Side-chain changes in a minibinder for the KH domain of Era

We start with a helical minibinder of 75 residues, for which the calculation finds no definite way of sitting on its target. That target is the type-2 KH domain of the GTPase Era from Leifsonia xyli subsp. xyli. Every structure and binding effect here is computed, and none is measured.

The target: VEDELPHSLAVTIDDLVERDDKDLLEIYANLFVERDSQKAIVIGKGGSRIREVGATAREPIEALLGRHVFLSIRVKVAK

The starting design: SKEDEIEIYFELTKIAKAIAKQVFTKSGKKKMALTIAQLFIDIIKSKGMDKNPKVGKALDELKELEEEIKKAIAQ

Structure prediction before any mutation:
Amino acid sequence: VEDELPHSLAVTIDDLVERDDKDLLEIYANLFVERDSQKAIVIGKGGSRIREVGATAREPIEALLGRHVFLSIRVKVAK
Amino acid sequence: SKEDEIEIYFELTKIAKAIAKQVFTKSGKKKMALTIAQLFIDIIKSKGMDKNPKVGKALDELKELEEEIKKAIAQ
Repeated sequence: VEDELPHSLAVTIDDLVERDDKDLLEIYANLFVERDSQKAIVIGKGGSRIREVGATAREPIEALLGRHVFLSIRVKVAK
Repeated sequence: SKEDEIEIYFELTKIAKAIAKQVFTKSGKKKMALTIAQLFIDIIKSKGMDKNPKVGKALDELKELEEEIKKAIAQ
């Protein structure tokens, strides 16, 4: 039964696109939290924490693969 | 703060798993998926976050994915 998989519901990838003509990897992710209070923590004041999470994920991938990376993260409350 | 750092690395670990899983299962680019998984495992360990119970639990799931990808490549 798959209705007990909270970690797999915690982050989903809407789309992952390789733009070979631009040497670009585009990643569109949704990050799910359980409550509004958790969303505020993840986003941080002025969006600072989610921006840091995105940069922390993006920069090493760019350096390792030698490709430009666009990473979009949307934080959503799972209801 | 320490609590903030834990939350950042917890979310990072989940994102890394999702990205690597997507590359592995949808794109079929096994080496790229492995590279991504290994990169983030190393990042989490380098920060000592593998010792945190919350991050460590999420990291175990990423390590399981890493092993699955290694096996698929070895075939």

Each trial alters the binder and is judged against the best design so far. Trial 1 combines Leu12→Met and Ala18→Ser, both in helix 1, and predicted binding is weaker. One change lengthens a nonpolar side chain and the other adds a hydroxyl. Neither design can be placed reliably, so contacts offer no explanation, and we keep the start.

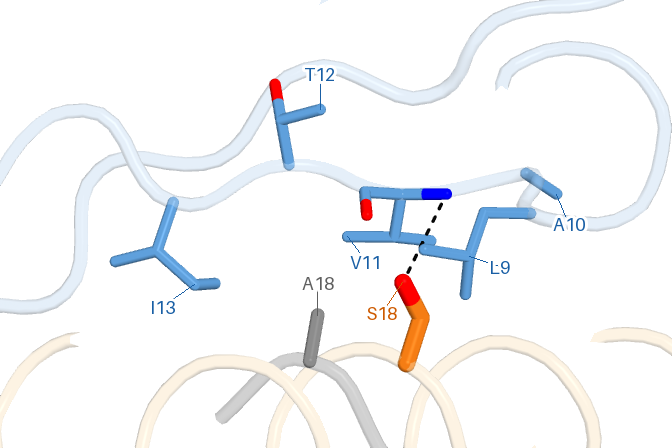
Ala18→Ser beside target residues Leu9 to Ile13, with the old side chain gray, the new one orange and the target's residues blue. In every panel, a dashed line is a polar contact in that particular model; the text follows the consensus of the predictions, so the two can differ.

Trial 2, Ser27→Thr at the end of helix 1, is predicted to be advantageous. The binder now takes a definite position, with Thr27 just grazing the target's Leu16 and Glu18. So light a contact does not explain what the extra methyl group achieves. We carry Thr27 forward.

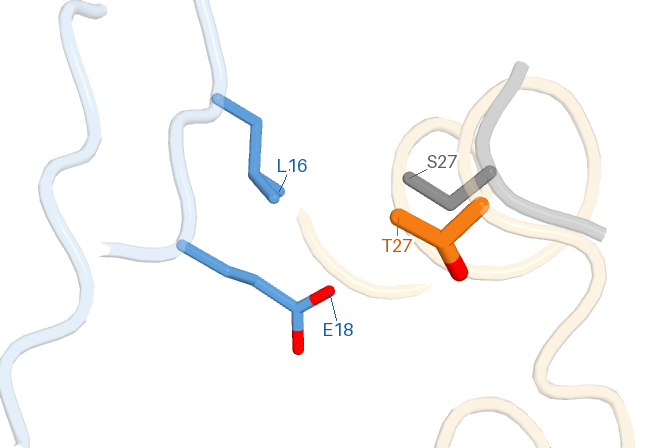
Ser27→Thr, with the target's Leu16 and Glu18.

In trial 3, Lys21→Trp in helix 1 and Leu39→Tyr in helix 2 give a predicted loss. Lys21 has no lasting partner, while the tryptophan reaches the target's Leu5. Leu39 rests on the target's Pro60, and the tyrosine adds its neighbor Leu64. These added contacts do not account for the loss, and neither change is kept.

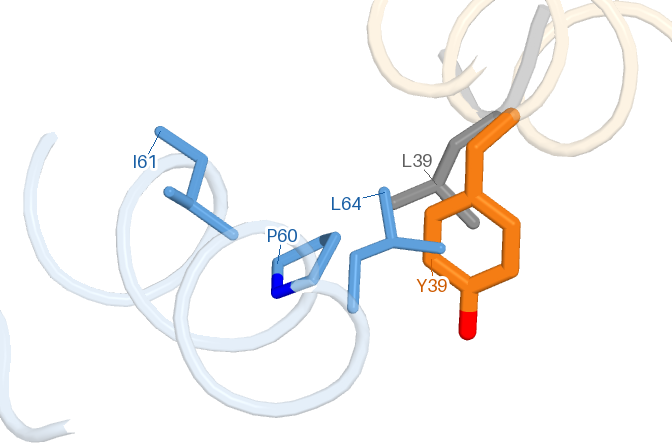
Leu39→Tyr, near the target's Pro60, Ile61 and Leu64.

Trial 4 makes Lys29→Tyr, in the loop after helix 1, and predicted affinity is much lower. Lys29 forms a salt bridge with the target's Glu18. Tyrosine has no positive charge to offer that carboxylate, which may be why the binder no longer settles in one place.

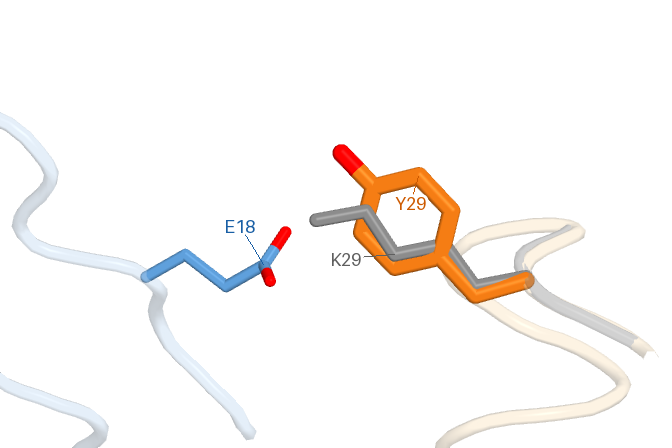
Lys29→Tyr, overlaid on the earlier design's pose, with the target's Glu18.

Trial 5, Leu39→Asn, is disfavored by the calculation. Leucine gives the target's Pro60 a nonpolar surface to lie against, and with asparagine the binder's placement becomes uncertain. A short, polar amide probably covers this patch of target helix poorly.

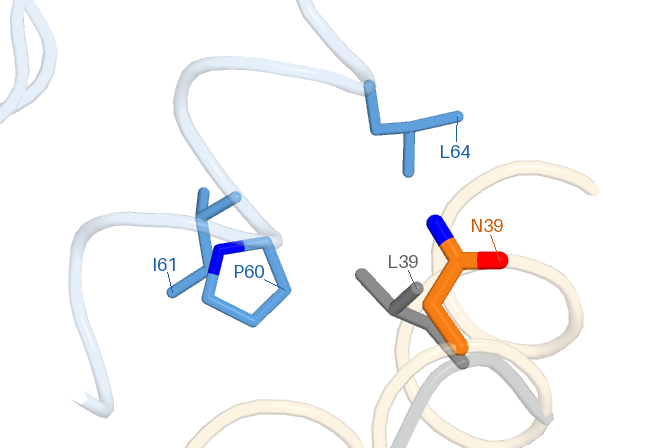
Leu39→Asn, with Pro60, Ile61 and Leu64 of the target.

Trial 6 pairs Ala18→Gln with Lys21→Tyr, for a large predicted loss. Ala18 fits against Val11 and Ile13 on a target strand, Lys21 has no regular contact, and the variant has no reliable placement. Glutamine may be too long and polar for the alanine's spot, though we cannot separate the two changes.

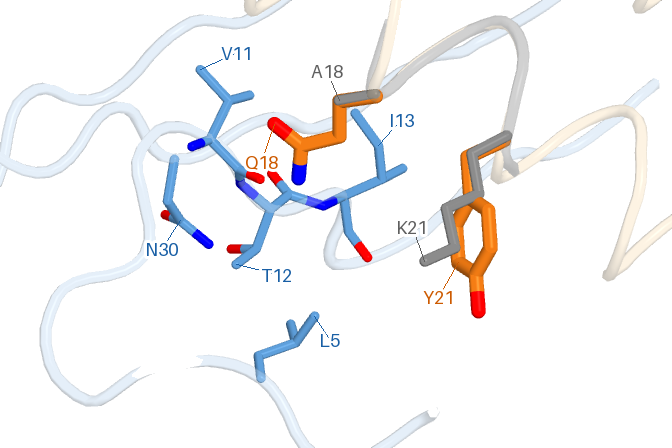
Ala18→Gln and Lys21→Tyr, overlaid on the earlier design's pose, near the target's Leu5, Val11, Ile13 and Asn30.

With Lys29→Glu in trial 7, predicted binding is far weaker. The partner of the target's Glu18 turns from positive to negative, and the complex becomes ill defined. Repulsion may contribute, but neutral tyrosine also fares badly, so the missing salt bridge is the likelier common cause.

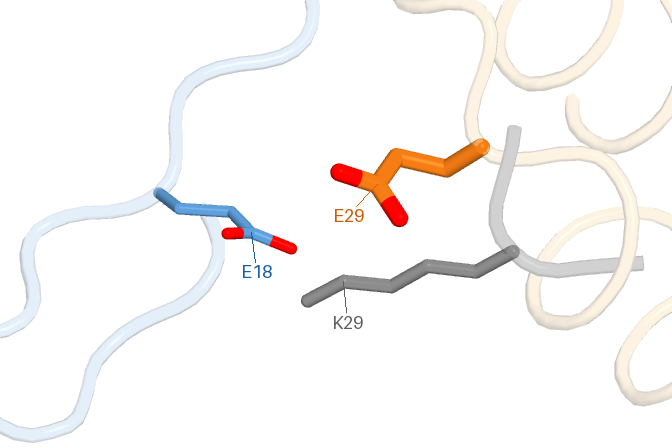
Lys29→Glu and the target's Glu18.

Trial 8, Phe40→Val in helix 2, is predicted to be very damaging. The phenyl ring lies across Ala57, Pro60 and Ile61 on a target helix. Valine is also hydrophobic but is probably too short to span them, and the binder loses its defined position.

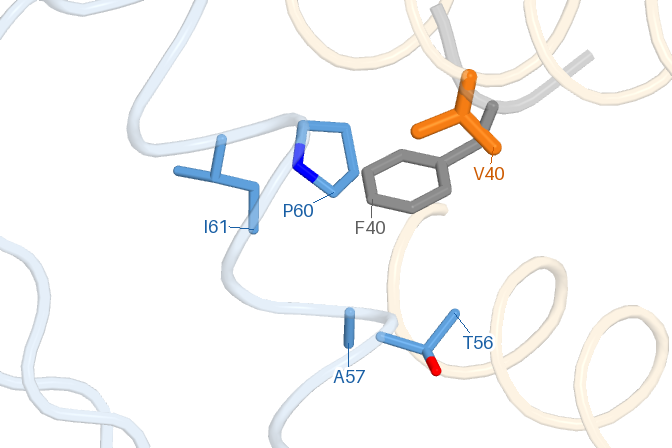
Phe40→Val, with the target's Thr56, Ala57, Pro60 and Ile61.

In trial 9, Ile19→Thr in helix 1 sharply lowers predicted affinity. Ile19 touches both Ile27 on a target strand and Ile61 on a target helix, whereas the threonine variant cannot be placed with confidence. Threonine keeps the branched shape, but it is smaller and presumably brings its hydroxyl into oily surroundings.

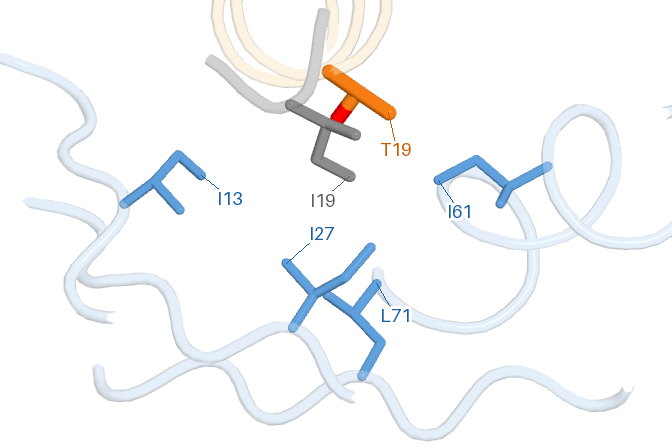
Ile19→Thr, among the target's Ile13, Ile27, Ile61 and Leu71.

Trial 10 makes Phe40→Leu, which the calculation strongly disfavors. Again no clear arrangement replaces the one with the ring on the target's Ala57, Pro60 and Ile61. Taken with valine, this suggests that the site needs the reach or flat face of the ring. The best design so far still carries only Thr27 as a change.

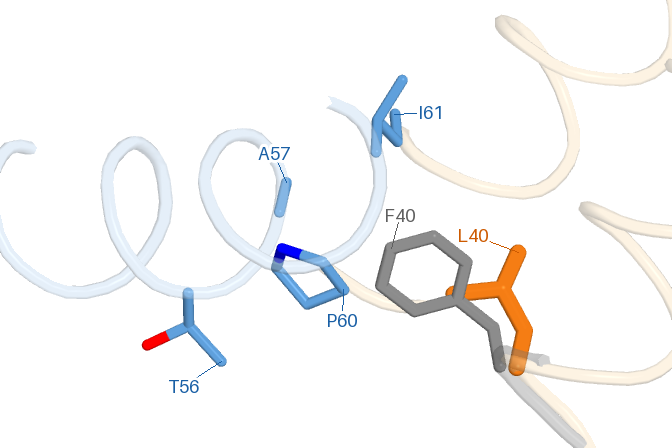
Phe40→Leu, overlaid on the earlier design's pose, with the target's Thr56, Ala57, Pro60 and Ile61.

Trial 11 makes Glu11→Leu in helix 1, and the predicted gain is large. The glutamate sits among the target's Leu31, Val42 and Val53, none of which can compensate its charge. Leucine keeps those neighbors and adds the target's Leu5 and Leu9, probably sparing the cost of burying a carboxylate. Nearby, the binder's Glu7 and Phe10 now meet that same Leu5, and its Lys14 gains a hydrogen bond to the backbone of the target's His7. Leu11 is carried forward.

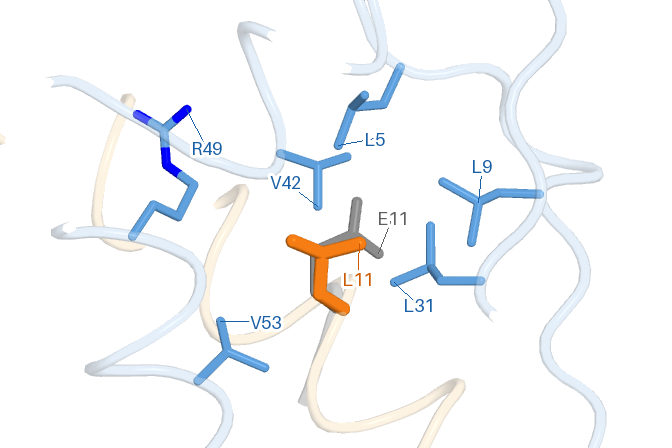
Glu11→Leu, among the target's Leu5, Leu9, Leu31, Val42, Arg49 and Val53.

Trial 12 combines Ile15→Phe and Ile19→Ala in helix 1, and predicted binding is much weaker. Position 15 trades the target's Val11 for its Ile13, Ala29, Ala57, Ile61 and Leu71. Position 19 gives up the target's Ile27 and Ile61 and only brushes Ile13, while the binder's Lys14 stops resting on the target's Leu9. Bulk added at one position apparently does not replace bulk removed a helical turn away, though either change could be responsible.

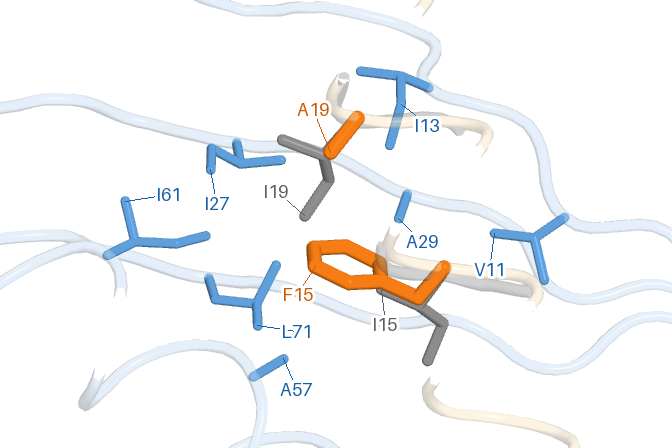
Ile15→Phe and Ile19→Ala, with target residues including Val11, Ile13, Ile27, Ile61 and Leu71.

In trial 13, Phe10→Val and Ala18→Gly, also in helix 1, bring a large predicted loss. Phe10 covers Leu5, His7 and Leu9 in the target's loop, and valine holds none of them. Glycine leaves the target's Val11 and scarcely reaches Ile13. The hydrogen bonds from the binder's Lys14 and Lys54 to that loop's backbone also disappear. Both changes remove nonpolar surface, and glycine may loosen the helix too.

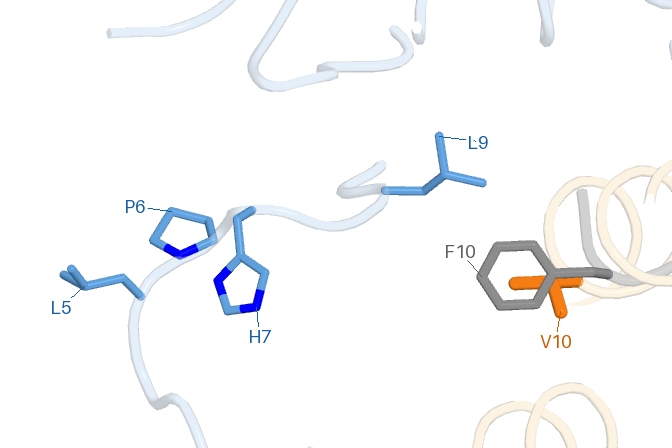
Phe10→Val, beside the target's Leu5, Pro6, His7 and Leu9.

Trial 14, Lys29→Arg, is predicted to be tolerated, with binding about the same. Arginine preserves the salt bridge to the target's Glu18. After tyrosine and glutamate, this suggests that positive charge matters here more than exact shape. With no clear gain, Lys29 stays.

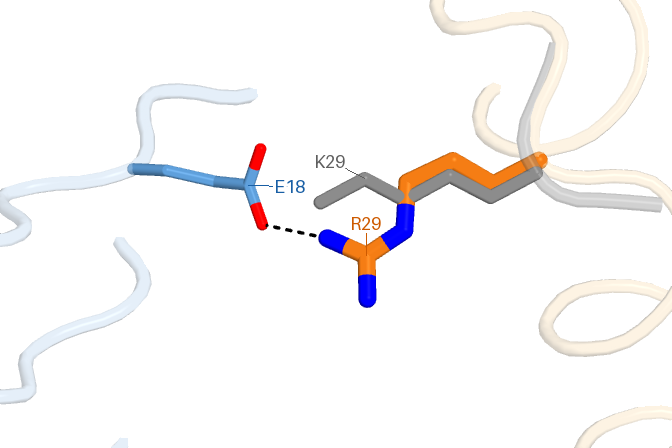
Lys29→Arg and the target's Glu18.

Trial 15 joins Ile15→Val and Gln22→Gly in helix 1, and predicted affinity is higher. Valine keeps the target's Val11 and adds Ile73, while glycine only skims the target's Ile13 and Leu16, where glutamine lay. The binder's Ile19, Val23 and Lys26 gain contact with the target's Leu71, Leu16 and Ile13, respectively, although Leu11 loses the target's Leu31. Smaller side chains may let the helix settle closer to the strands. We cannot credit either change alone, and both go forward.

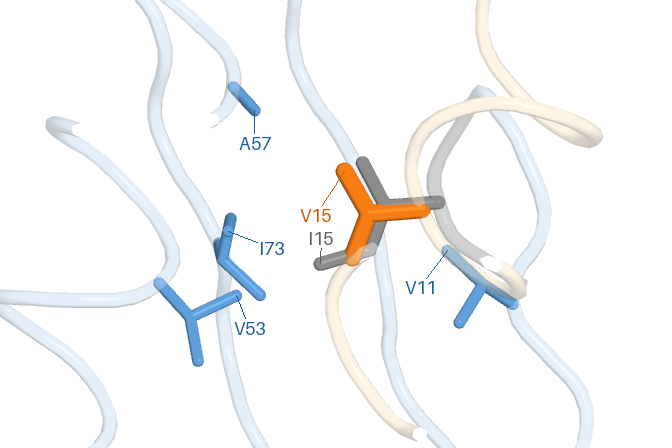
Ile15→Val, with the target's Val11, Val53, Ala57 and Ile73.

In trial 16, Lys26→Trp in helix 1 and Met32→Leu in helix 2 leave predicted binding essentially unchanged. Position 26 shifts from the target's Ile13 to its Asp14, Asp15 and Leu16, but the binder's Val23 loses Leu16, so the effects may cancel. At position 32, either side chain meets the target's Leu65. Neither change is adopted.

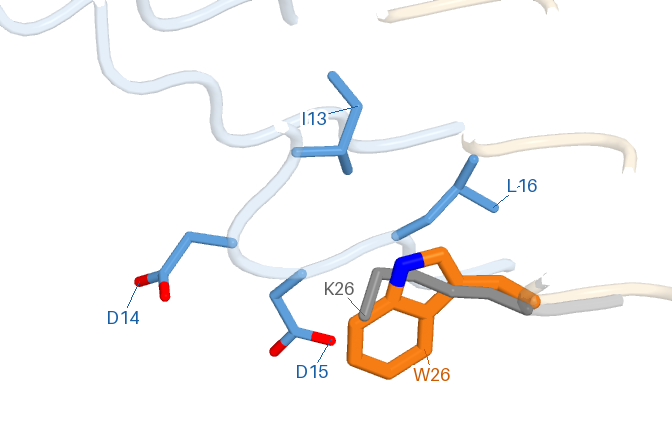
Lys26→Trp, alongside target residues Ile13 to Leu16.

Trial 17, Ile8→Trp in helix 1 with Lys57→Asn in helix 3, is heavily disfavored by the calculation. Ile8 leans on the target's Glu52, and tryptophan spreads onto Val53 and Thr56 as well. Position 57 hardly reaches the target's His7 either way. The binder's Glu7 and Phe10 gain contacts with the target's loop, but Glu7 leaves the target's Arg49 and nears its like-charged Glu4. The binder's Val15 and Lys54 also lose their packing against the target's Val11 and Leu5. The bulky ring plausibly displaces its neighbors, though it is not tested alone.

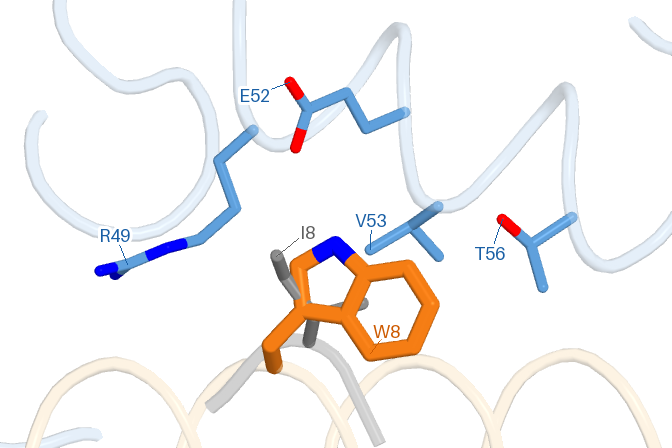
Ile8→Trp, near the target's Arg49, Glu52, Val53 and Thr56.

Trial 18 makes Thr27→Lys and, in helix 3, Lys54→Ser, with about the same predicted affinity. Lys27 turns a faint contact with the target's Leu16 into a fuller one, with a backbone hydrogen bond. Ser54 gives up similar contacts with the target's Leu5 and only grazes His7. The binder's Glu7 gains a salt bridge to the target's Arg49, while Phe10 and Val23 lose the target's His7 and Leu16. Gains and losses seem to balance, and the pair is not kept.

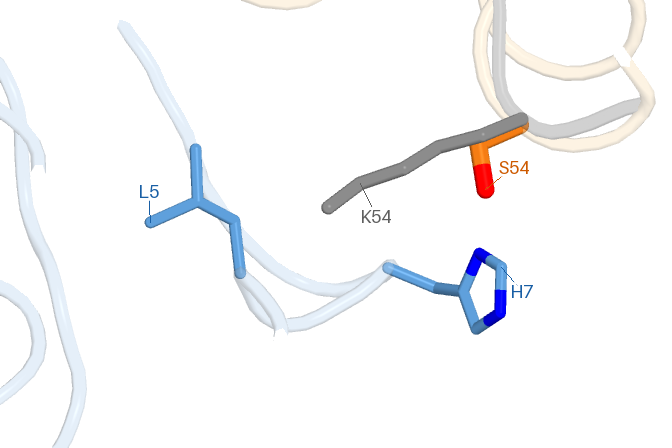
Lys54→Ser, with the target's Leu5 and His7.

In trial 19, Asp4→Asn and Lys14→Ser in helix 1 are predicted to be tolerated, without a clear gain. At position 4, a salt bridge with the target's Arg49 becomes a hydrogen bond. Ser14 lacks the lysine's bonds to the backbone of the target's His7 and Leu9, and merely brushes Leu9 and Val11. The binder's Glu7, Leu11 and Val15 also lose the target's Leu5, Leu9 and Val11, respectively. The contacts do not explain why this costs so little. The best design so far stands.

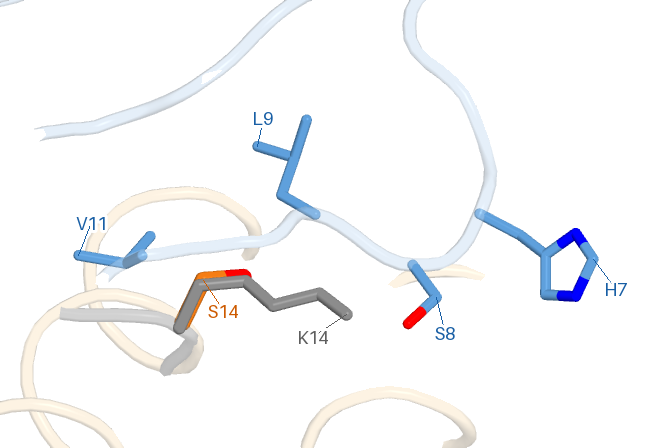
Lys14→Ser, beside the target's His7, Ser8, Leu9 and Val11.

The best design overall is therefore that of trial 15, carrying Glu11→Leu, Ile15→Val, Gln22→Gly and Ser27→Thr. Its predicted binding is far stronger than the start's, and its modelled interface is well defined.

Its sequence: SKEDEIEIYFLLTKVAKAIAKGVFTKTGKKKMALTIAQLFIDIIKSKGMDKNPKVGKALDELKELEEEIKKAIAQ

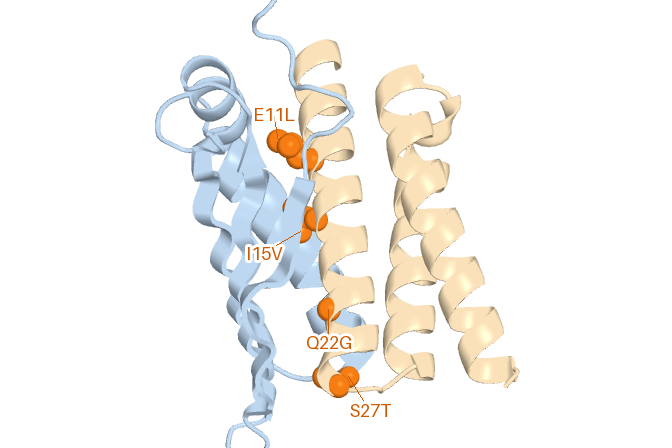
The whole final complex, with the target pale blue, the binder pale orange and the side chains that differ from the start as orange spheres.

So what does this target want from a binder? The predictions favor a nonpolar face with carefully sized side chains. On the binder's helix 1, that means leucine at 11, facing the target's Leu5, Leu9, Val42 and Val53, and isoleucine at 19, between its Ile27 and Ile61. On helix 2, it means phenylalanine at 40 and leucine at 39, around the target's Pro60. The binder's loop is best served by lysine or arginine at 29, opposite the target's Glu18, with threonine preferred to serine just before it at 27. Paired changes suggest, less firmly, phenylalanine at 10, alanine at 18, and valine at 15 together with glycine at 22.

The predictions leave some freedom at binder positions 4, 14, 26, 32 and 54. They disfavor a buried carboxylate at 11, polar replacements at 19 or 39, a smaller side chain at 40 and loss of the positive charge at 29. Large aromatic rings at 8, 15, 21 or 39 also call for caution, since the variants carrying them have weaker predicted binding even where the ring touches more of the target.